The target is the heavy-metal-associated (HMA) domain of a bacterial protein. Its site comprises one face of a helix, the neighbouring strand and the adjoining loops, and the binder is a 125-residue nanobody. All structures and binding outcomes here are computed predictions, and none comes from an experiment.

Target sequence: MKNYETVLKVTGMTCAHCAAHVTEELSALAGTEKVTVDLRPEGTSSVSVISSRQPGDQELREAVAEAGSYTVTDIIR

Starting nanobody: QVQLQESGGGLVQPGGSLRLSCAASGFTISDYLMGWFRQAPGKEREFVAASDERMGTTNYADSVKGRFTISTDNAKNTVYLQMNSLNSGDTAVYYCAALAVTVGGGDTSGLDNYWGQGTQVTVSS

Residues are numbered sequentially along each chain, not by an antibody scheme. In the starting model, CDR3 residues Ala100, Thr102 and Gly104 pair backbone to backbone with target Val37 and Leu39. Nanobody Leu33, Phe37, Phe47, Asn59 and Leu99 cover the helix, while Arg45 forms a salt bridge with target Glu24. Each design is made from, and compared with, the best sequence so far, called the reference.

The first design carries L111Y, at a CDR3 leucine whose backbone hydrogen-bonds to target Lys34. The prediction is essentially unchanged, and the replacement is not kept. Tyrosine makes the same bond, as is plausible for a contact that does not use the side chain.

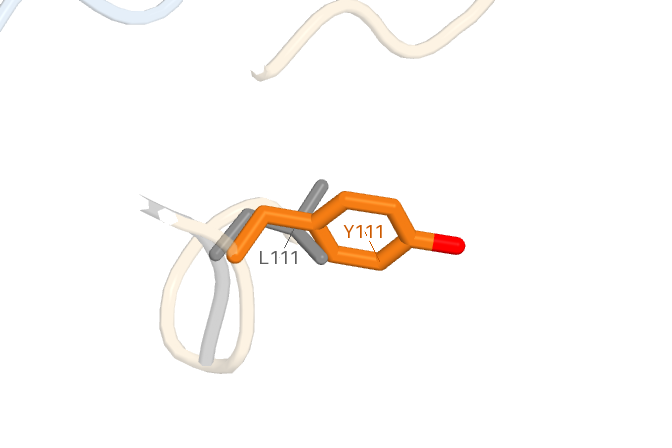
L111Y, with the old side chain gray and the new one orange; target residues, blue in close-ups, are too distant to appear here. Here and below, any dashes link polar atoms that lie close in one sampled model; the text follows the consensus of the predictions, so the two can differ.

T102V+N113D alters two CDR3 residues: Thr102, paired with target Val37 and Leu39, and Asn113, hydrogen-bonded to the backbone of target Val35. This design underperforms in silico, and no reliable pose emerges. Valine lacks threonine's hydroxyl and aspartate lacks asparagine's hydrogen-bond donor, but the two effects cannot be separated.

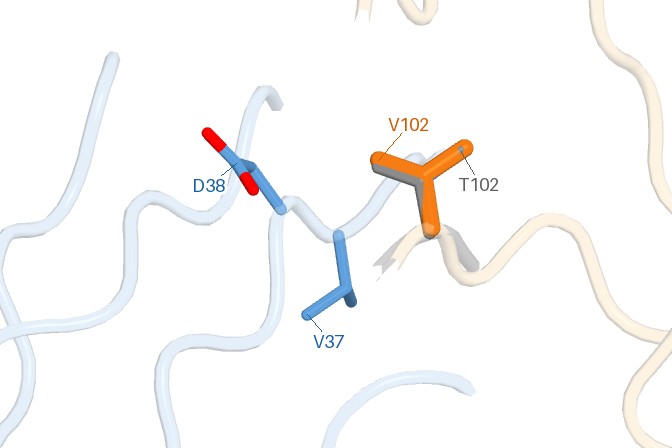
T102V beside target Val37 and Asp38.

G105A adds a methyl group to a CDR3 glycine whose backbone bonds to target Asp38. The design comes out level with the reference, which stays in place. Ala105 only grazes Asp38, suggesting that this bond contributes little here.

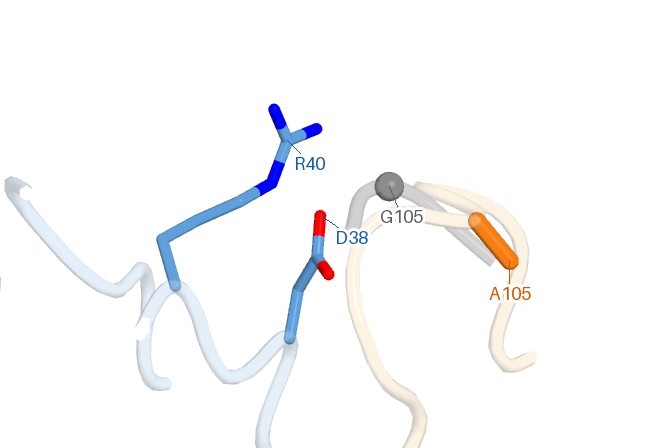
G105A near target Asp38 and Arg40.

In L99W+N113E, the replaced CDR3 residues are Leu99, which rests on target Ala20, and Asn113, bonded to the target Val35 backbone. The modelled interaction gets weaker, and the nanobody cannot be placed with confidence. Tryptophan may crowd the helix, or glutamate may suit the strand backbone poorly; neither is tested alone.

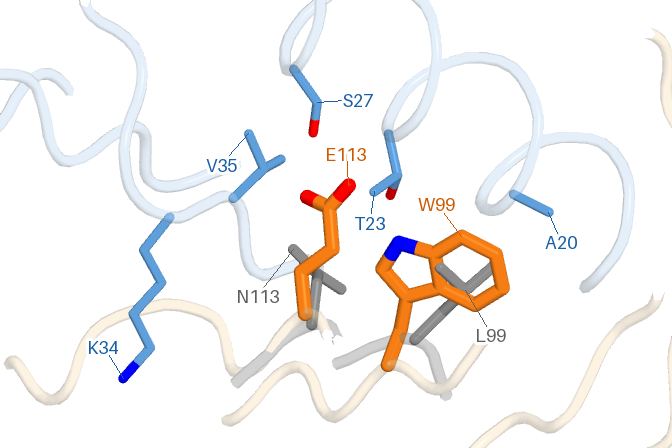
L99W+N113E laid onto the earlier pose, with target Ala20, Thr23, Ser27, Lys34 and Val35.

N59D puts a negative charge on a CDR2 residue that lies against target His17. It comes out ahead in the prediction and becomes the reference. Asp59 keeps the packing and adds a hydrogen bond to His17, while nanobody Met55 reaches target Leu39. A carboxylate probably suits this spot because both a histidine and the first turn of a helix offer hydrogen-bond donors.

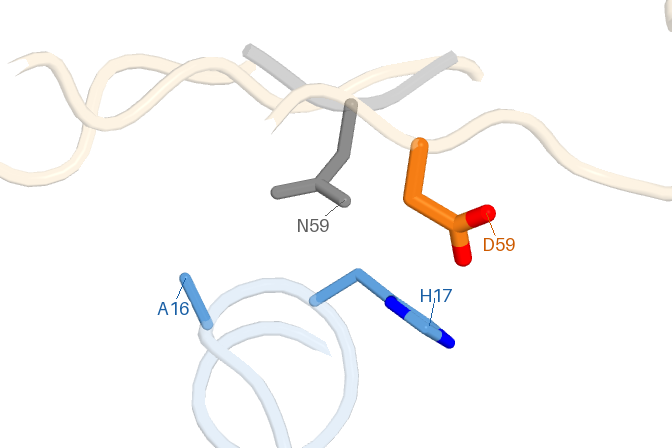
N59D with target Ala16 and His17.

D52F+V103L changes two residues with marginal contacts in the reference: CDR2 Asp52, near target Ala16, and CDR3 Val103, near target Asp38 and Leu39. The modelled interaction gets stronger, and both replacements are carried forward. Phe52 covers target Ala16 and Leu39, Leu103 meets target Pro41, and the bond from nanobody Asp59 moves to the His17 backbone. Fuller burial of nonpolar surface is the likely reason, although the share of each replacement is unknown.

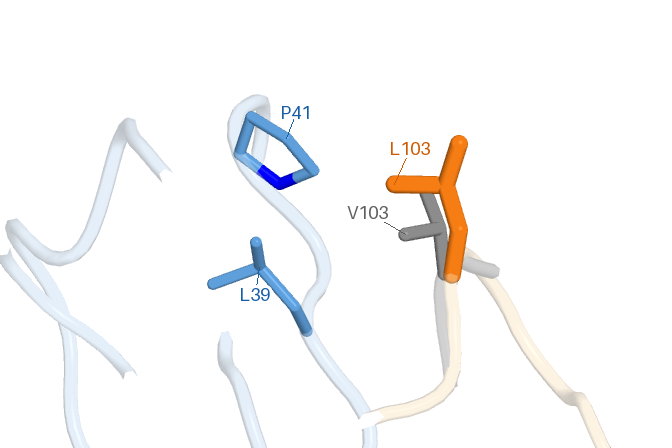
V103L next to target Leu39 and Pro41.

T102F places an aromatic ring where nanobody Thr102 pairs with target Val37 and Leu39 and now also hydrogen-bonds to Asp38. The design falls behind in the prediction. Phe102 retains the backbone pairing and touches target Thr36, but the Asp38 bond is gone. The extra packing apparently does not make up for the loss of a small, polar residue well suited to strands.

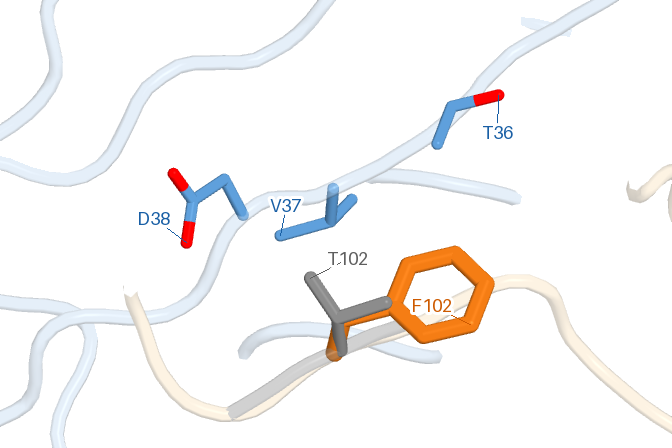
T102F alongside target Thr36, Val37 and Asp38.

With G105P, proline replaces the CDR3 glycine whose backbone bonds to target Asp38. The result is a weaker modelled interaction. Pro105 leans on target Arg40 and no longer makes the bond. Since alanine lost that bond earlier at no evident cost, proline's restriction of the loop's shape may matter more than its missing amide hydrogen.

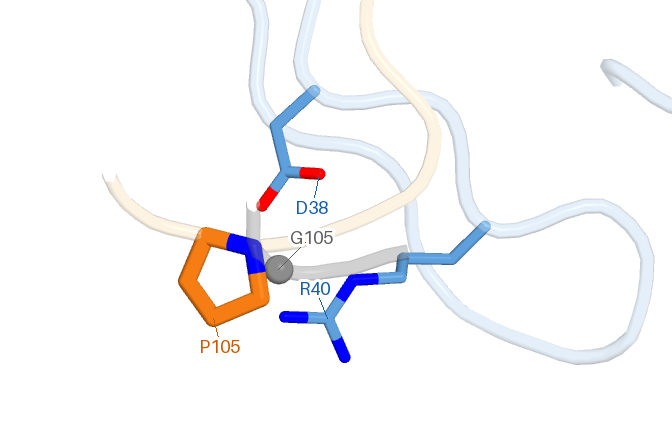
G105P with target Asp38 and Arg40.

D59N+L111R reverts nanobody Asp59, which contacts target His17 and bonds to its backbone, and replaces Leu111, whose backbone bonds to target Lys34. In silico, the pair underperforms the reference. Asn59 touches His17 without the bond, and Arg111 makes only glancing contact with target Lys34 and Thr36. The loss agrees with the earlier gain from Asp59, though a positive charge near Lys34 could also contribute.

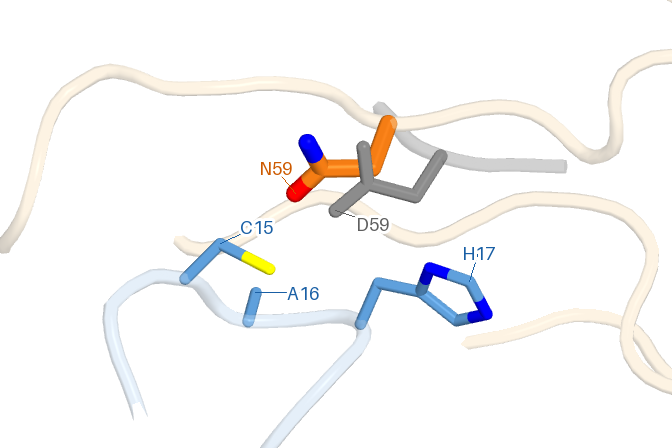
D59N beside target Cys15, Ala16 and His17.

N113G removes the CDR3 side chain that hydrogen-bonds to the backbone of target Val35. This design comes out far behind in the prediction and yields no dependable pose. Asn113 probably fastens the end of CDR3 to the strand, whereas glycine both removes that link and loosens the loop. The two earlier designs that replaced Asn113 also lacked a reliable pose.

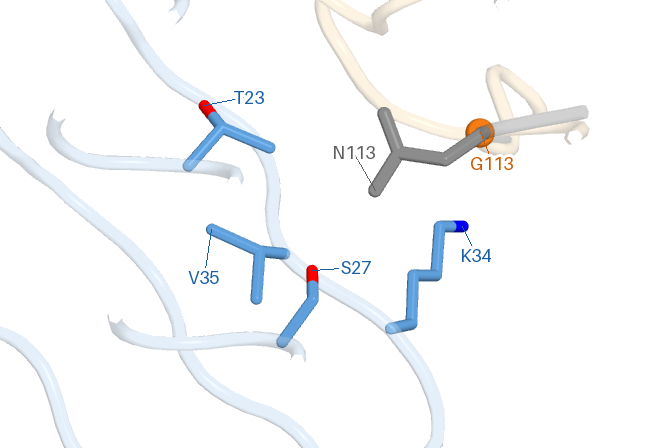
N113G among target Thr23, Ser27, Lys34 and Val35.

T57F enlarges a CDR2 threonine that just brushes target Ala16. The modelled interaction weakens. Phe57 settles on target Cys15 and Ala16, but nanobody Phe52 loses its contact with Ala16, and Met55 its contact with Cys15. The new ring seems to compete for surface that its neighbours already cover.

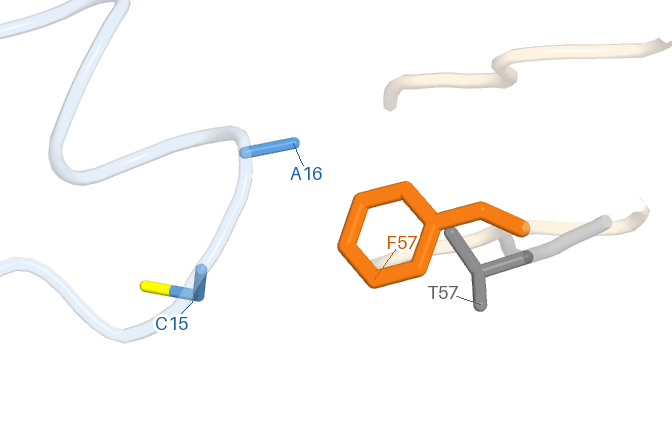
T57F by target Cys15 and Ala16, with the old binder laid onto the new pose.

G105A is now made in the current reference, where the Gly105 backbone still bonds to target Asp38. It makes no appreciable difference in silico, and glycine stays. This time Ala105 keeps the bond, and nanobody Gly106, Thr108 and Ser109 gain hydrogen bonds to target Asp38, Thr36 and Lys34, respectively. Additional bonds along this stretch evidently need not improve the prediction.

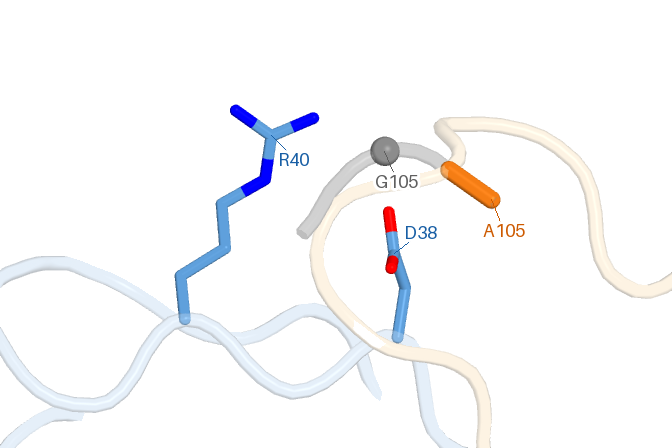
G105A in the updated nanobody, near target Asp38 and Arg40.

G104N gives a side chain to the CDR3 glycine whose backbone bonds to target Asp38 and Leu39. The design outperforms the reference in silico and takes its place. Asn104 makes the same backbone bonds, and nanobody Thr102 loses its bond to Asp38, so the contacts do not explain the gain. One possibility is that asparagine, which tolerates many glycine-like conformations, steadies the turn.

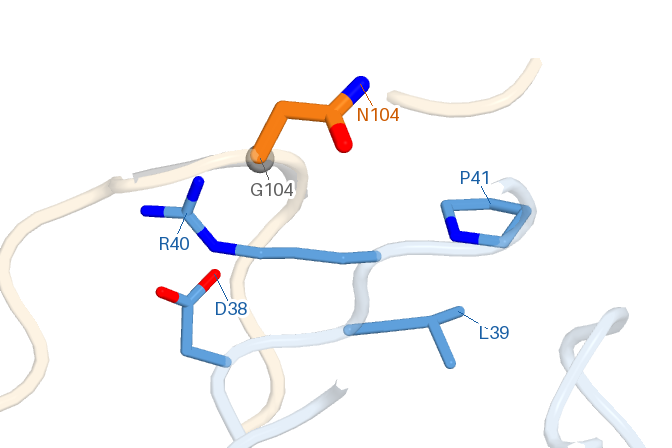
G104N with target Asp38, Leu39, Arg40 and Pro41.

N104S then shortens that asparagine, whose backbone engages target Asp38 and Leu39. The prediction puts serine behind. Both bonds persist, although nanobody Thr102 loses a side-chain bond to the target Val37 backbone that is present in the current reference. The preference for asparagine may therefore act indirectly, through loop geometry.

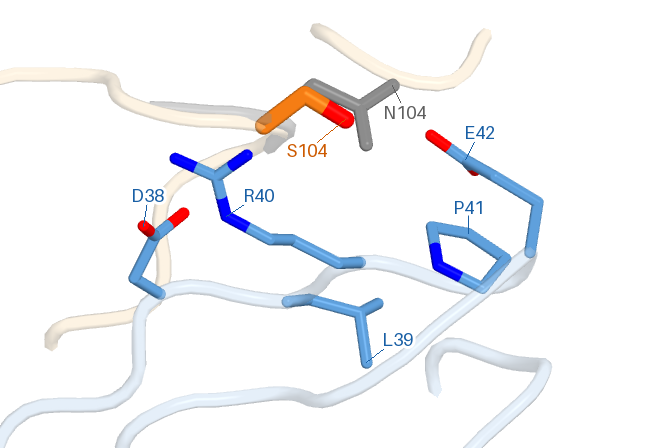
N104S near target Asp38 through Glu42.

F52I exchanges the CDR2 ring spanning target Ala16 and Leu39 for a branched aliphatic side chain. The modelled interaction becomes weaker. Ile52 reaches only Ala16, and nanobody Met55 parts from target Pro41. This suggests that Phe52 helps in its own right, by being large enough to bridge helix and strand.

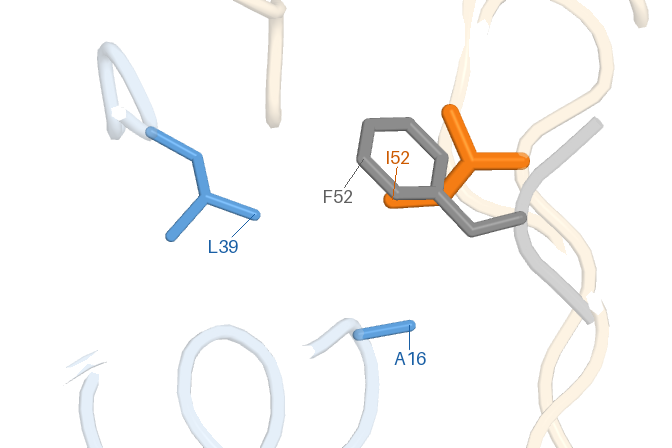
F52I with target Ala16 and Leu39.

G106D+T108H alters CDR3 at Gly106, which skims target Asp38, and at Thr108, which sits against target Thr36. It underperforms by a wide margin in silico. Neither new residue holds a consistent contact with the target. Repulsion between Asp106 and target Asp38 is plausible, as is a poor fit of histidine against Thr36, and either could be responsible.

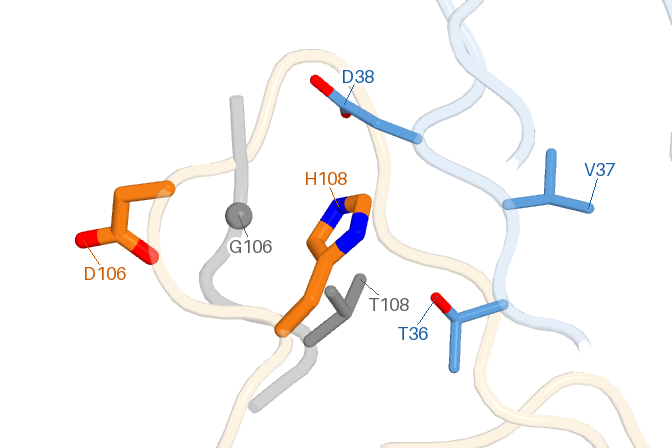
G106D+T108H with target Thr36, Val37 and Asp38.

T102M substitutes a long, flexible side chain for nanobody Thr102, which pairs with target Val37 and Leu39 and also bonds to the Val37 backbone through its hydroxyl. Methionine comes out behind in the prediction. The pairing survives, but the hydroxyl bond disappears, as do the contacts of nanobody Leu103 with target Leu39 and of Asn104 with target Asp38. As with phenylalanine, backbone pairing alone seems insufficient to match threonine.

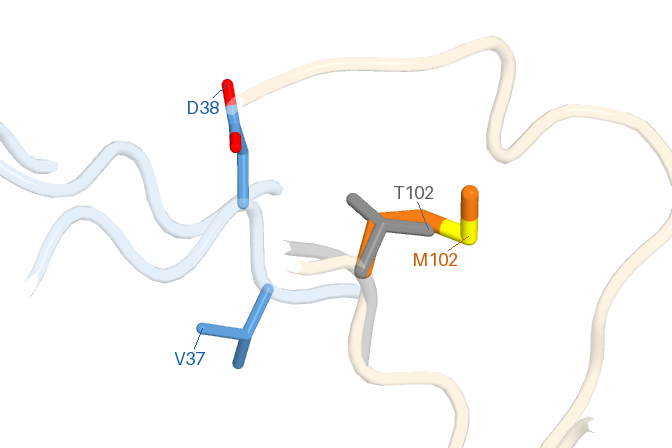
T102M beside target Val37 and Asp38.

L99I moves the branch point of the CDR3 leucine that rests on target Ala20. This replacement underperforms in silico. Ile99 touches both Ala20 and target Thr23, while the hydroxyl of nanobody Thr102 switches from target Val37 to Asp38. The local packing does not account for the loss, though branching closer to the backbone might shift the loop.

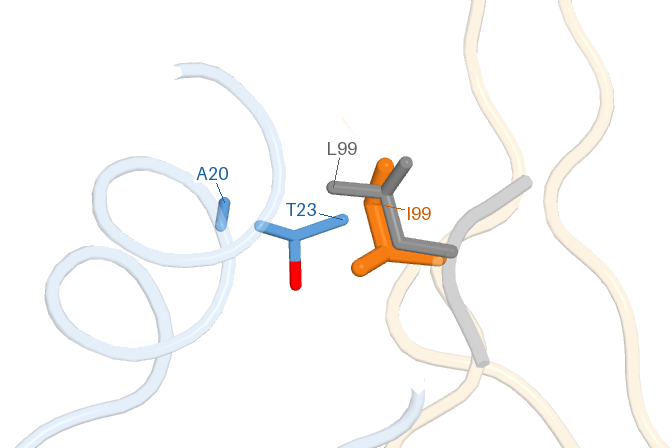
L99I against target Ala20 and Thr23.

D59Y+T102A replaces nanobody Asp59, which contacts target His17 and bonds to the Ala16 and His17 backbone, and Thr102, which bonds to target Val37 and Leu39. The modelled interaction gets much weaker. Tyr59 merely lies against Ala16, and Ala102 retains only its backbone pairing. Losing side-chain hydrogen bonds at both helix and strand probably explains the drop, which cannot be assigned to either replacement alone.

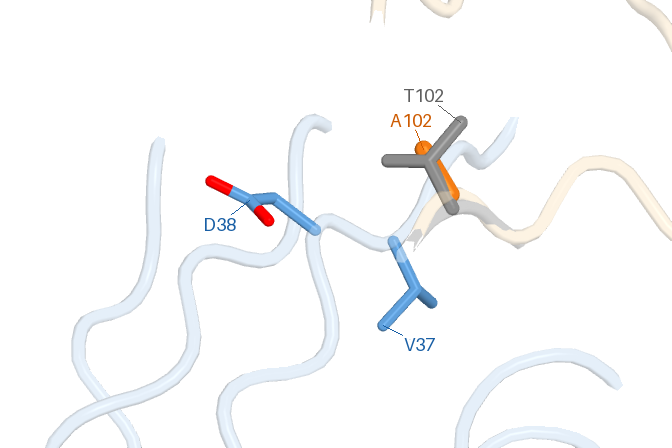
T102A next to target Val37 and Asp38.

The best design overall is D52F+N59D+V103L+G104N. It comes out far ahead of the starting nanobody in the prediction, and its interface is modelled with moderate confidence.

Final nanobody: QVQLQESGGGLVQPGGSLRLSCAASGFTISDYLMGWFRQAPGKEREFVAASFERMGTTDYADSVKGRFTISTDNAKNTVYLQMNSLNSGDTAVYYCAALAVTLNGGDTSGLDNYWGQGTQVTVSS

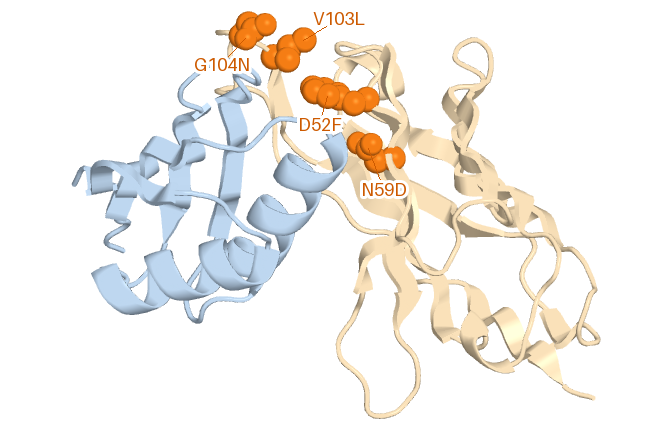
The final complex, with the target pale blue, the nanobody pale orange and the side chains of D52F+N59D+V103L+G104N as orange spheres.

Against this target, the predictions favor a CDR3 that runs along the exposed strand, with nanobody positions 100, 102 and 104 paired to the backbone of target Val37 and Leu39. Compact polar side chains support this arrangement: threonine at 102, asparagine at 104 and especially asparagine at 113, which bonds to the target Val35 backbone. At the start of the helix, they favor aspartate at nanobody position 59, accepting hydrogen bonds from target Ala16 and His17. The preferred nonpolar residues are phenylalanine at 52, bridging target Ala16 and Leu39, and leucine at 99, over target Ala20. Leucine at 103 covers target Pro41, although its benefit is seen only together with Phe52. The framework contacts, including the salt bridge from Arg45 to target Glu24, remain in the final model but are untested.

The predictions disfavor replacing Asn113, putting large nonpolar residues at 102, proline at 105 or isoleucine at 52 or 99, adding a competing ring at 57, and combining aspartate at 106 with histidine at 108. Alanine at 105 and tyrosine at 111 are tolerated without benefit. Added packing is expected to help most where it covers open nonpolar surface and leaves the hydrogen bonds to the target's backbone intact.